Interviewer: How does a small helical binder cover a site where aromatic and aliphatic side chains lie among charged ones? That is the problem posed by ribosomal-protein-alanine acetyltransferase from Gloeobacter.

The target sequence is: MEPGYLQAVDPADEESFAVLSRLLAVALPGHWTETMLRSDIVQPASHYYLAWAKTGEAVGFGGFWLIEDEAHLVVLAVEPACRQRGVGTALLWGLLQWAREQGARRMTLEVRADNEAALALYRRFGFVELGRRPGYYGEVDGLVLWTPRIDGPDYAGQLQQWAAGWRRP

The starting minibinder, 75 residues long, is: SVRSQLKRGMRFFLEFRATGGFENKDAVNALIDYIKSVDLSKVKDPKKKEEFKLMKDFIILYAEYGKENPEAMKQ

Predicted structure:
């Protein structure tokens, strides 16, 4: 799709919260209650972007918690009809840039071993498997992935190559 | 410091998610007790105090939910 823009989530904006809540329910059903989502977006460790298409609709969101110098990606949700169109790439690109600006040295996440689309995306950004929990998701293993150091010029150059024309704040 | 105590609470969440620790109700209750004991009265800056309160409230809410719904925490 044509590049859109990323917007830092404003917890005081009830329209933005309604969009987030709807996207969460559609993209990751049963993940969190609205009360938990609201409590997360207002607490100071959280960093959330909404992704907006050029045409004006919300197409995804993602967020991380900054704990010391580690960014922990806690959600990356893309509208199902917009999957495989670069929204996940744009969100991850923007969140990595933001994490670097906040002093993060690495990013980490957990993902189902059978989520081939997510794994392909994460590998493109330099995530590598450093941990595995057999059967964490029942019949499916849970993988723990980490970036290399993201706070240096080598990773900054790689991020610039992965830019997809999306605007961020 | 209050900030360090609350960030440690967030790190326990990540460890619980990674290890299935929300199924261990005693461990989750210990985390809740630890976070409830964090004393905000020494924080003089009212904006910082509100931020720490929001973080404290989130940790308690998330831990209580995870204790009763450990399977939901895996996503």
């Amino acid at each position: 799709m044509e590049p859109g823009y990323l917007q830092a989530v404003d917890p005081a904006d009830e329209e933005s919260f309604a969009v987030l809540s709807r996207l969460l329910a559609v993209a990751l059903p049963g993940h969190w209650t609205e009360t938990m989502l609201r409590s997360d977006i207002v607490q100071p460790a959280s960093h959330y972007y909404l992704a907006w298409a050029k045409t004006g609709e919300a197409v995804g969101f993602g967020g991380f918690w900054l704990i010391e110098d580690e960014a922990h990606l806690v959600v990356l949700a893309v509208e199902p009809a917009c999957r495989q169109r670069g929204v996940g790439t744009a969100l991850l690109w923007g969140l990595l840039q933001w994490a670097r600006e906040q002093g993060a040295r690495r990013m980490t996440l957990e993902v189902r071993a059978d989520n081939e689309a997510a794994l392909a995306l994460y590998r493109r950004f330099g995530f590598v498997e450093l941990g595995r929990r057999p059967g964490y998701y029942g019949e499916v293993d849970g993988l723990v992935l980490w970036t290399p150091r993201i706070d240096g010029p080598d990773y900054a150059g790689q991020l610039q190559q992965w830019a997809a024309g999306w605007r961020r704040p | 410091s209050v900030r360090s105590q609350l960030k440690r609470g967030m790190r326990f969440f990540l460890e619980f998610r990674a290890t299935g620790g929300f199924e261990n109700k005693d461990a989750v209750n210990a985390l809740i007790d630890y976070i409830k004991s964090v004393d905000l009265s020494k924080v003089k800056d009212p904006k910082k105090k509100e931020e720490f309160k929001l973080m404290k409230d989130f940790i308690i809410l998330y831990a209580e939910y995870g204790k009763e719904n450990p399977e939901a925490m895996k996503q």

Designer: Binder helix 1 lies across target W65, I67 and H72, helix 3 covers the target from W32 to P44, and the tail reaches target Y136 and Y137. All structures and outcomes here are computed, and none is confirmed by experiment.

Interviewer: The first variant combines K7T, Y34F and L54K. K7 grazes target I67 and E68, Y34 has no consistent target contact, and L54 rests on target V42. What happens?

Designer: Predicted affinity is higher, so this becomes the incumbent, the design that later mutations build on. T7 sits against target E68, K54 meets target V42 and Q43, and F34 stays out of contact. Binder R11 gains a salt bridge to E68, which may help, though no single mutation can be credited.

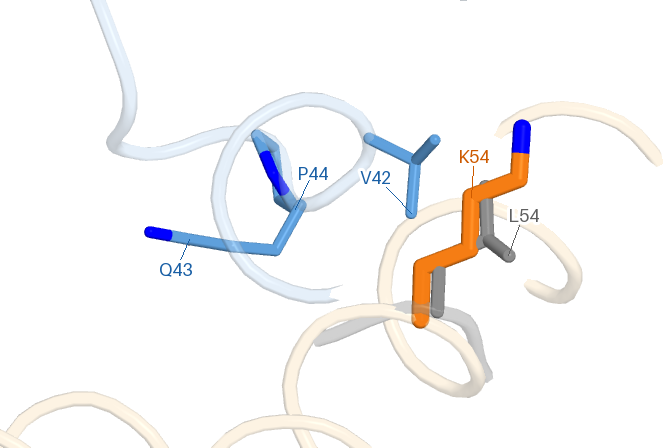
L54K beside target V42, Q43 and P44, with the old side chain gray, the new one orange and target residues blue. These views use one predicted model apiece and draw its polar contacts as dashes; only those that persist from model to model count as bonds in the text.

Interviewer: What about A18I, Y62N and K74P? The A18 backbone hydrogen-bonds to target R133, Y62 lies on target M36 and bonds to its backbone, and K74 lies along target Y136 and Y137, bonding to the Y136 backbone.

Designer: They are predicted to diminish binding greatly. The binder cannot be placed reliably, so its new contacts are unknown. Losing both an aromatic ring and the lysine's hydrogen bond is a plausible cause.

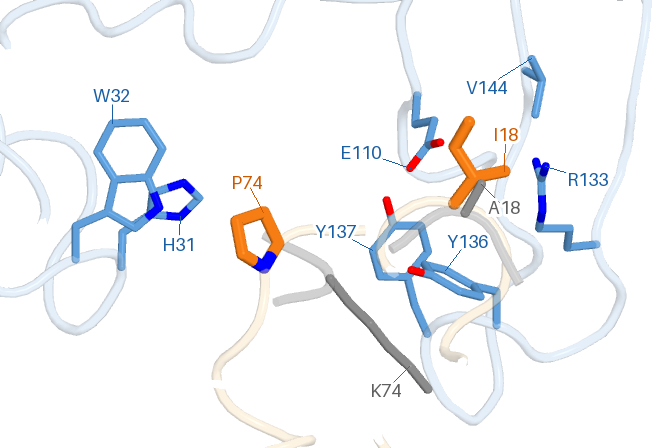
K74P and A18I, with the variant laid onto the earlier pose, near target R133, Y136 and Y137.

Interviewer: And R11N, K74M and Q75N? R11 touches target I67 and forms salt bridges with E68 and E70, K74 holds the target tyrosines, and Q75 meets target H31.

Designer: The modelled interface deteriorates sharply. N11 only brushes I67, M74 touches Y136 without a hydrogen bond, and N75 skims Y137. The lost polar interactions probably matter.

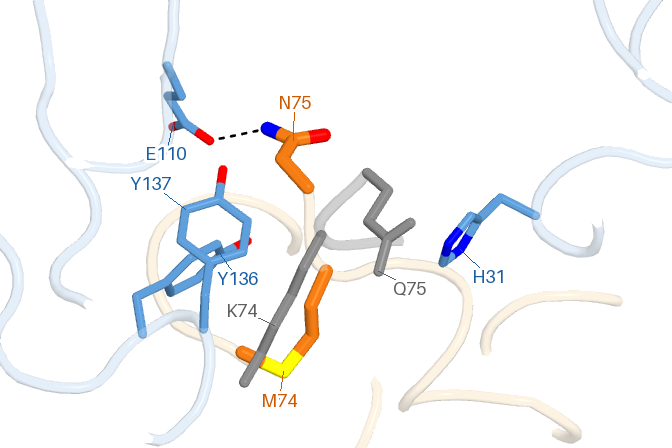
Q75N and K74M near target H31, Y136 and Y137.

Interviewer: Suppose R11I alone replaces that arginine beside target I67, E68 and E70?

Designer: Predicted affinity is far lower, and no dependable binding arrangement emerges. Isoleucine cannot pair with glutamates, which suggests that this position needs charge and reach.

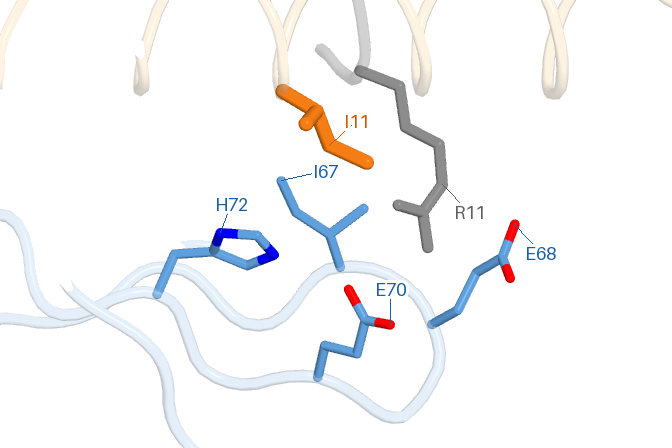
R11I beside target I67, E68, E70 and H72.

Interviewer: Take F13I, R17E and F58W. F13 contacts target W65, the R17 backbone bonds to target Y136, and F58 nestles among target S39, D40, Q43 and W65.

Designer: That combination is predicted to diminish binding severely. Those contacts persist, and W58 even adds a hydrogen bond to D40, while binder Y62 trades its bond to target M36 for contact with W65. The contacts explain little, though E17 may be repelled by nearby target E110.

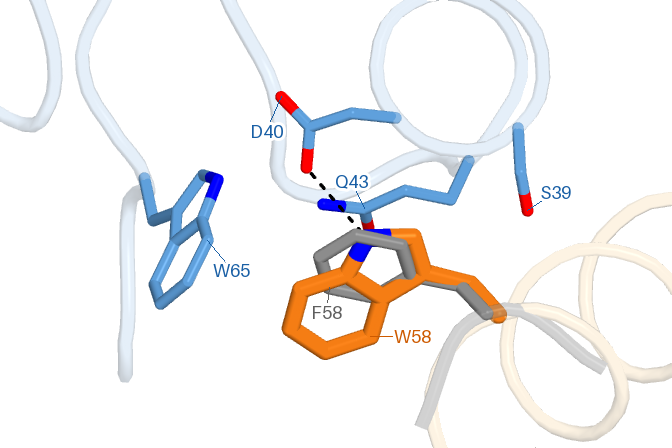
F58W among target S39, D40, Q43 and W65.

Interviewer: What does R11N do by itself, where arginine spans target I67, E68 and E70?

Designer: Predicted affinity is lower. N11 makes only glancing contact with I67 and E68, and the salt bridges vanish. The decline is smaller than with K74M and Q75N included, so those tail mutations probably carry a cost together.

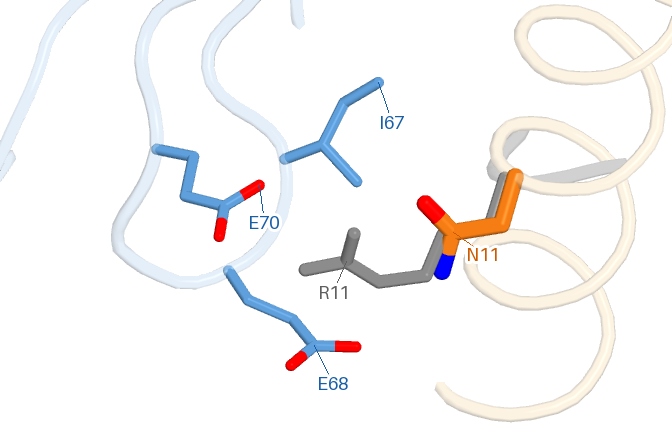
R11N beside target I67, E68 and E70.

Interviewer: How about F13L, which replaces a ring lying against target W65?

Designer: The modelled interface improves, making this the incumbent. L13 still touches W65, and binder Y62 now reaches it too, giving up its bond to target M36. Leucine may simply fit better, since the same Y62 shift also appears in variants that fare worse.

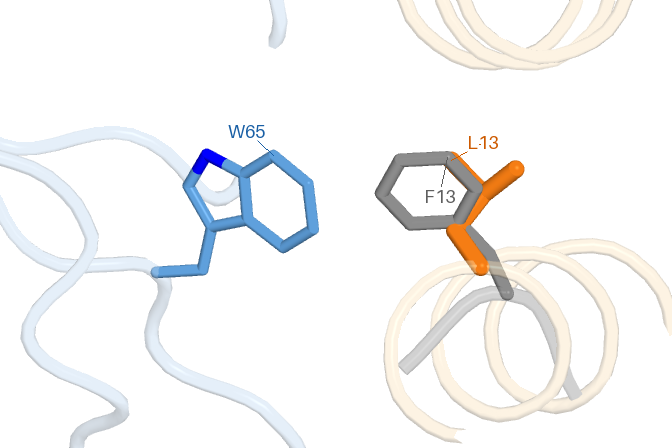
F13L against target W65.

Interviewer: Consider A18Y, T19F and F58I. A18 bonds through its backbone to target R133, T19 skims target R133 and Y136, and F58 sits between target S39, D40, Q43 and W65.

Designer: Together they are predicted to diminish binding. Y18 bonds to target H72 and meets T108, E110 and V144, while F19 leans on R133. However, I58 no longer reaches W65. That loss, or the missing bond to R133, may outweigh the gains.

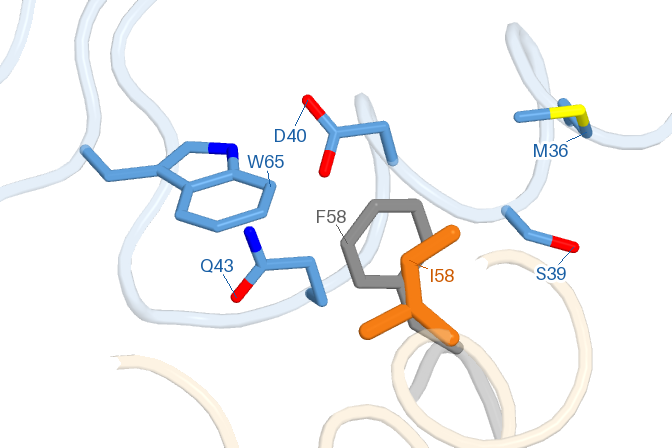
F58I near target M36, S39, D40, Q43 and W65.

Interviewer: E51Y and M55F both change residues that touch target P44. How do they fare?

Designer: Predicted affinity is much lower. Both rings still contact P44, and F55 adds target A45, so the contacts do not account for the drop. Perhaps this edge accommodates the extra bulk poorly.

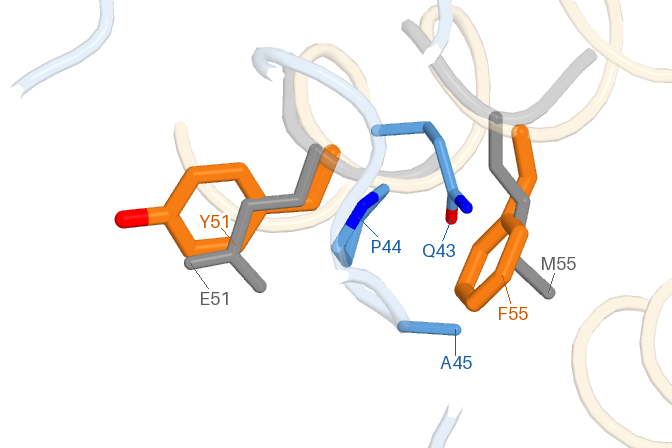
M55F and E51Y near target Q43, P44 and A45.

Interviewer: What follows from L13A and A72P? L13 rests on target W65, and A72 brushes target G30 and H31.

Designer: The modelled interface deteriorates. A13 loses hold of the target, and P72 lies against target Y136 and Y137 instead. Either the reduced cover on W65 or a rearranged tail could be responsible.

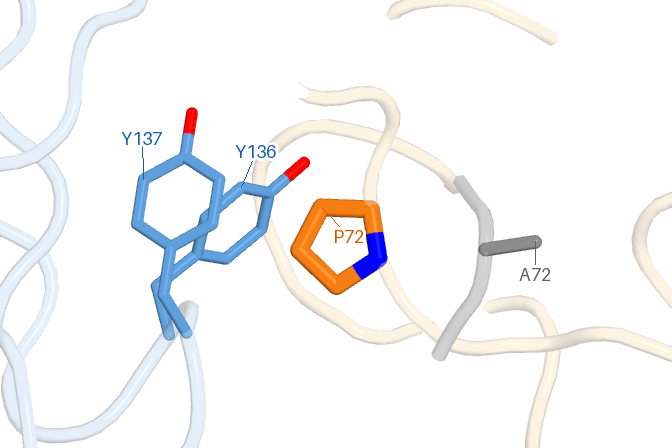
A72P near target Y136 and Y137, with the old binder laid onto the new pose.

Interviewer: And M55L with Y62M? M55 meets target P44, while Y62 covers target W32, M36 and W65.

Designer: Predicted affinity is essentially unchanged, so the incumbent stays. L55 touches target Q43 and P44, and M62 keeps M36 and W65 but loses W32. A long hydrophobic side chain may do much of the tyrosine's work.

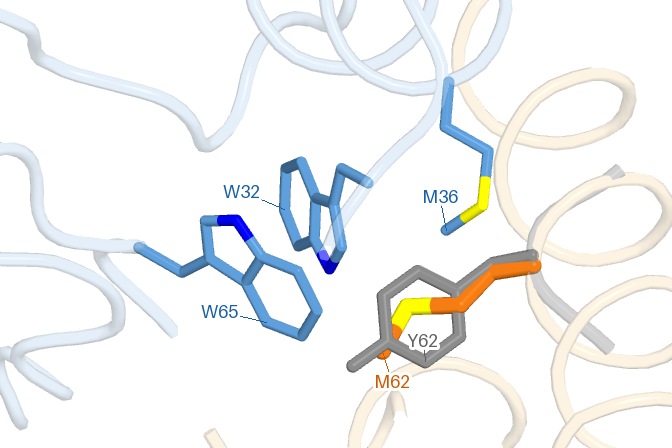
Y62M beside target W32, M36 and W65.

Interviewer: What of L61V and K74R? L61 lies on target T35 and M36, and K74 engages target Y136 and Y137.

Designer: The modelled interface holds about level, and neither mutation is kept. V61 retains only M36, while R74 preserves the tyrosine contacts and the bond to the Y136 backbone. Another long, positive hydrogen-bond donor apparently serves here.

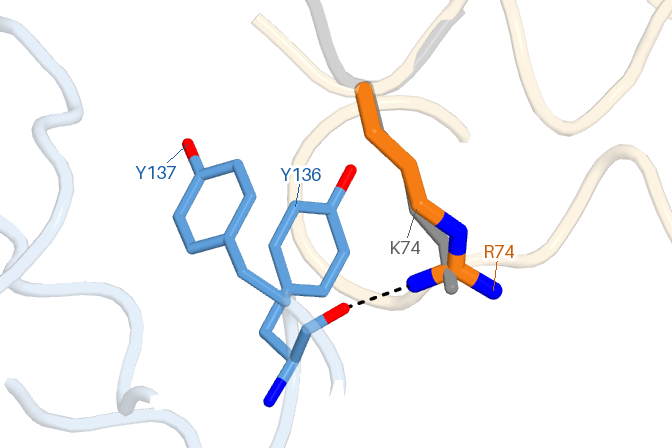
K74R against target Y136 and Y137.

Interviewer: Now G20M and F58Y. G20 hardly reaches target Y136, and F58 contacts target S39, D40, Q43 and W65.

Designer: This pair is predicted to diminish binding. M20 settles on Y136, and Y58 keeps the ring's contacts while bonding to D40. As with tryptophan, that bond may not repay the burial of a polar group, although replacing the loop glycine could also strain the binder.

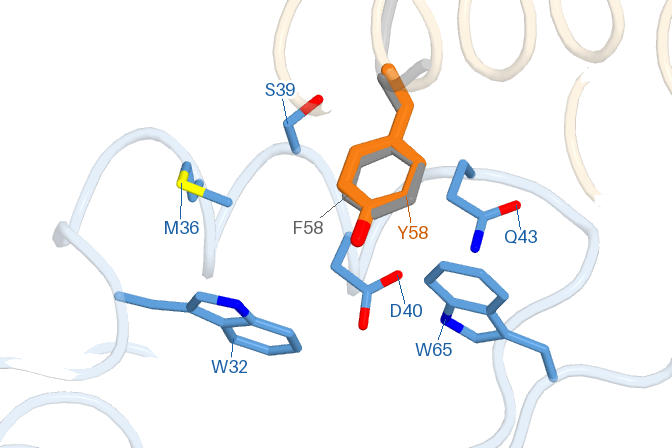
F58Y among target S39, D40, Q43 and W65.

Interviewer: How do L14A and M55Q compare with the incumbent? L14 touches target W65, I67 and H72, and M55 touches target P44.

Designer: They are predicted to boost binding, and both are carried forward. A14 keeps only H72, while Q55 stays on P44 and hydrogen-bonds to target Q43. Binder R17 now lies on W65 and forms a salt bridge with target E110, and binder A18 exchanges its bond to target R133 for contact with E110. Alanine may make room for the arginine, but its effect cannot be separated from the glutamine's.

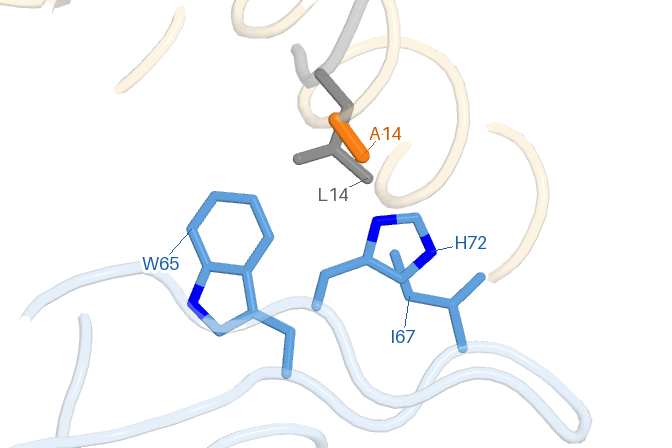
L14A beside target W65, I67 and H72.

Interviewer: And Q75R? Q75 rests on target H31 and bonds to the backbone of target V74.

Designer: Predicted affinity stays about the same, and the incumbent stands. R75 keeps H31 but loses the hydrogen bond, which suggests that this bond is dispensable.

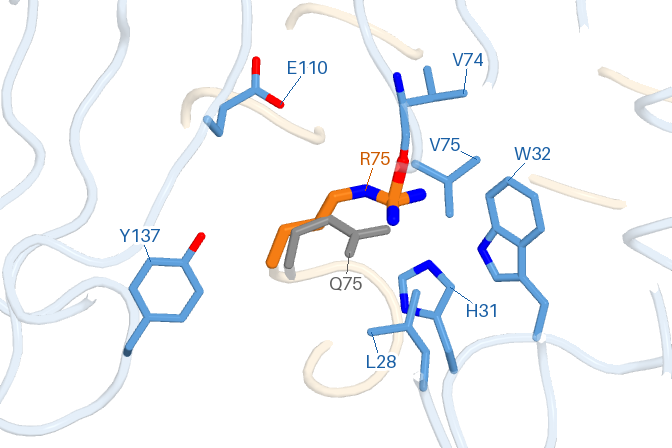
Q75R near target H31, W32, V74 and E110.

Interviewer: Which design comes out best overall?

Designer: The one carrying K7T, F13L, L14A, Y34F, L54K and M55Q, whose predicted affinity is far higher than the starting design's.

Its sequence is: SVRSQLTRGMRFLAEFRATGGFENKDAVNALIDFIKSVDLSKVKDPKKKEEFKKQKDFIILYAEYGKENPEAMKQ

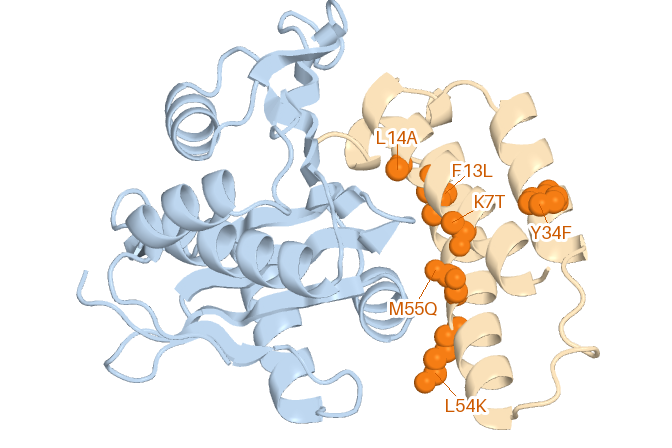
The final complex, with the target pale blue, the binder pale orange and side chains that differ from the start as orange spheres.

Interviewer: So what does this target want from a binder?

Designer: The predictions favor hydrophobic cover for target W65, supplied by binder M10, L13, F58 and Y62, with positive side chains around it. The clearest preferences in the binder are arginine at 11, facing target E68 and E70, and leucine over phenylalanine at 13. Combined mutations give more tentative support to arginine at 17 near target E110, alanine at 14 together with glutamine at 55, a sizeable hydrophobic residue at 62, and lysine or arginine at 74 against target Y136 and Y137.

They argue against removing the charge at binder position 11. With less certainty, they also disfavor an acid at 17, alanine at 13, paired aromatics at 51 and 55, prolines in the tail, and replacing F58, even for an extra hydrogen bond.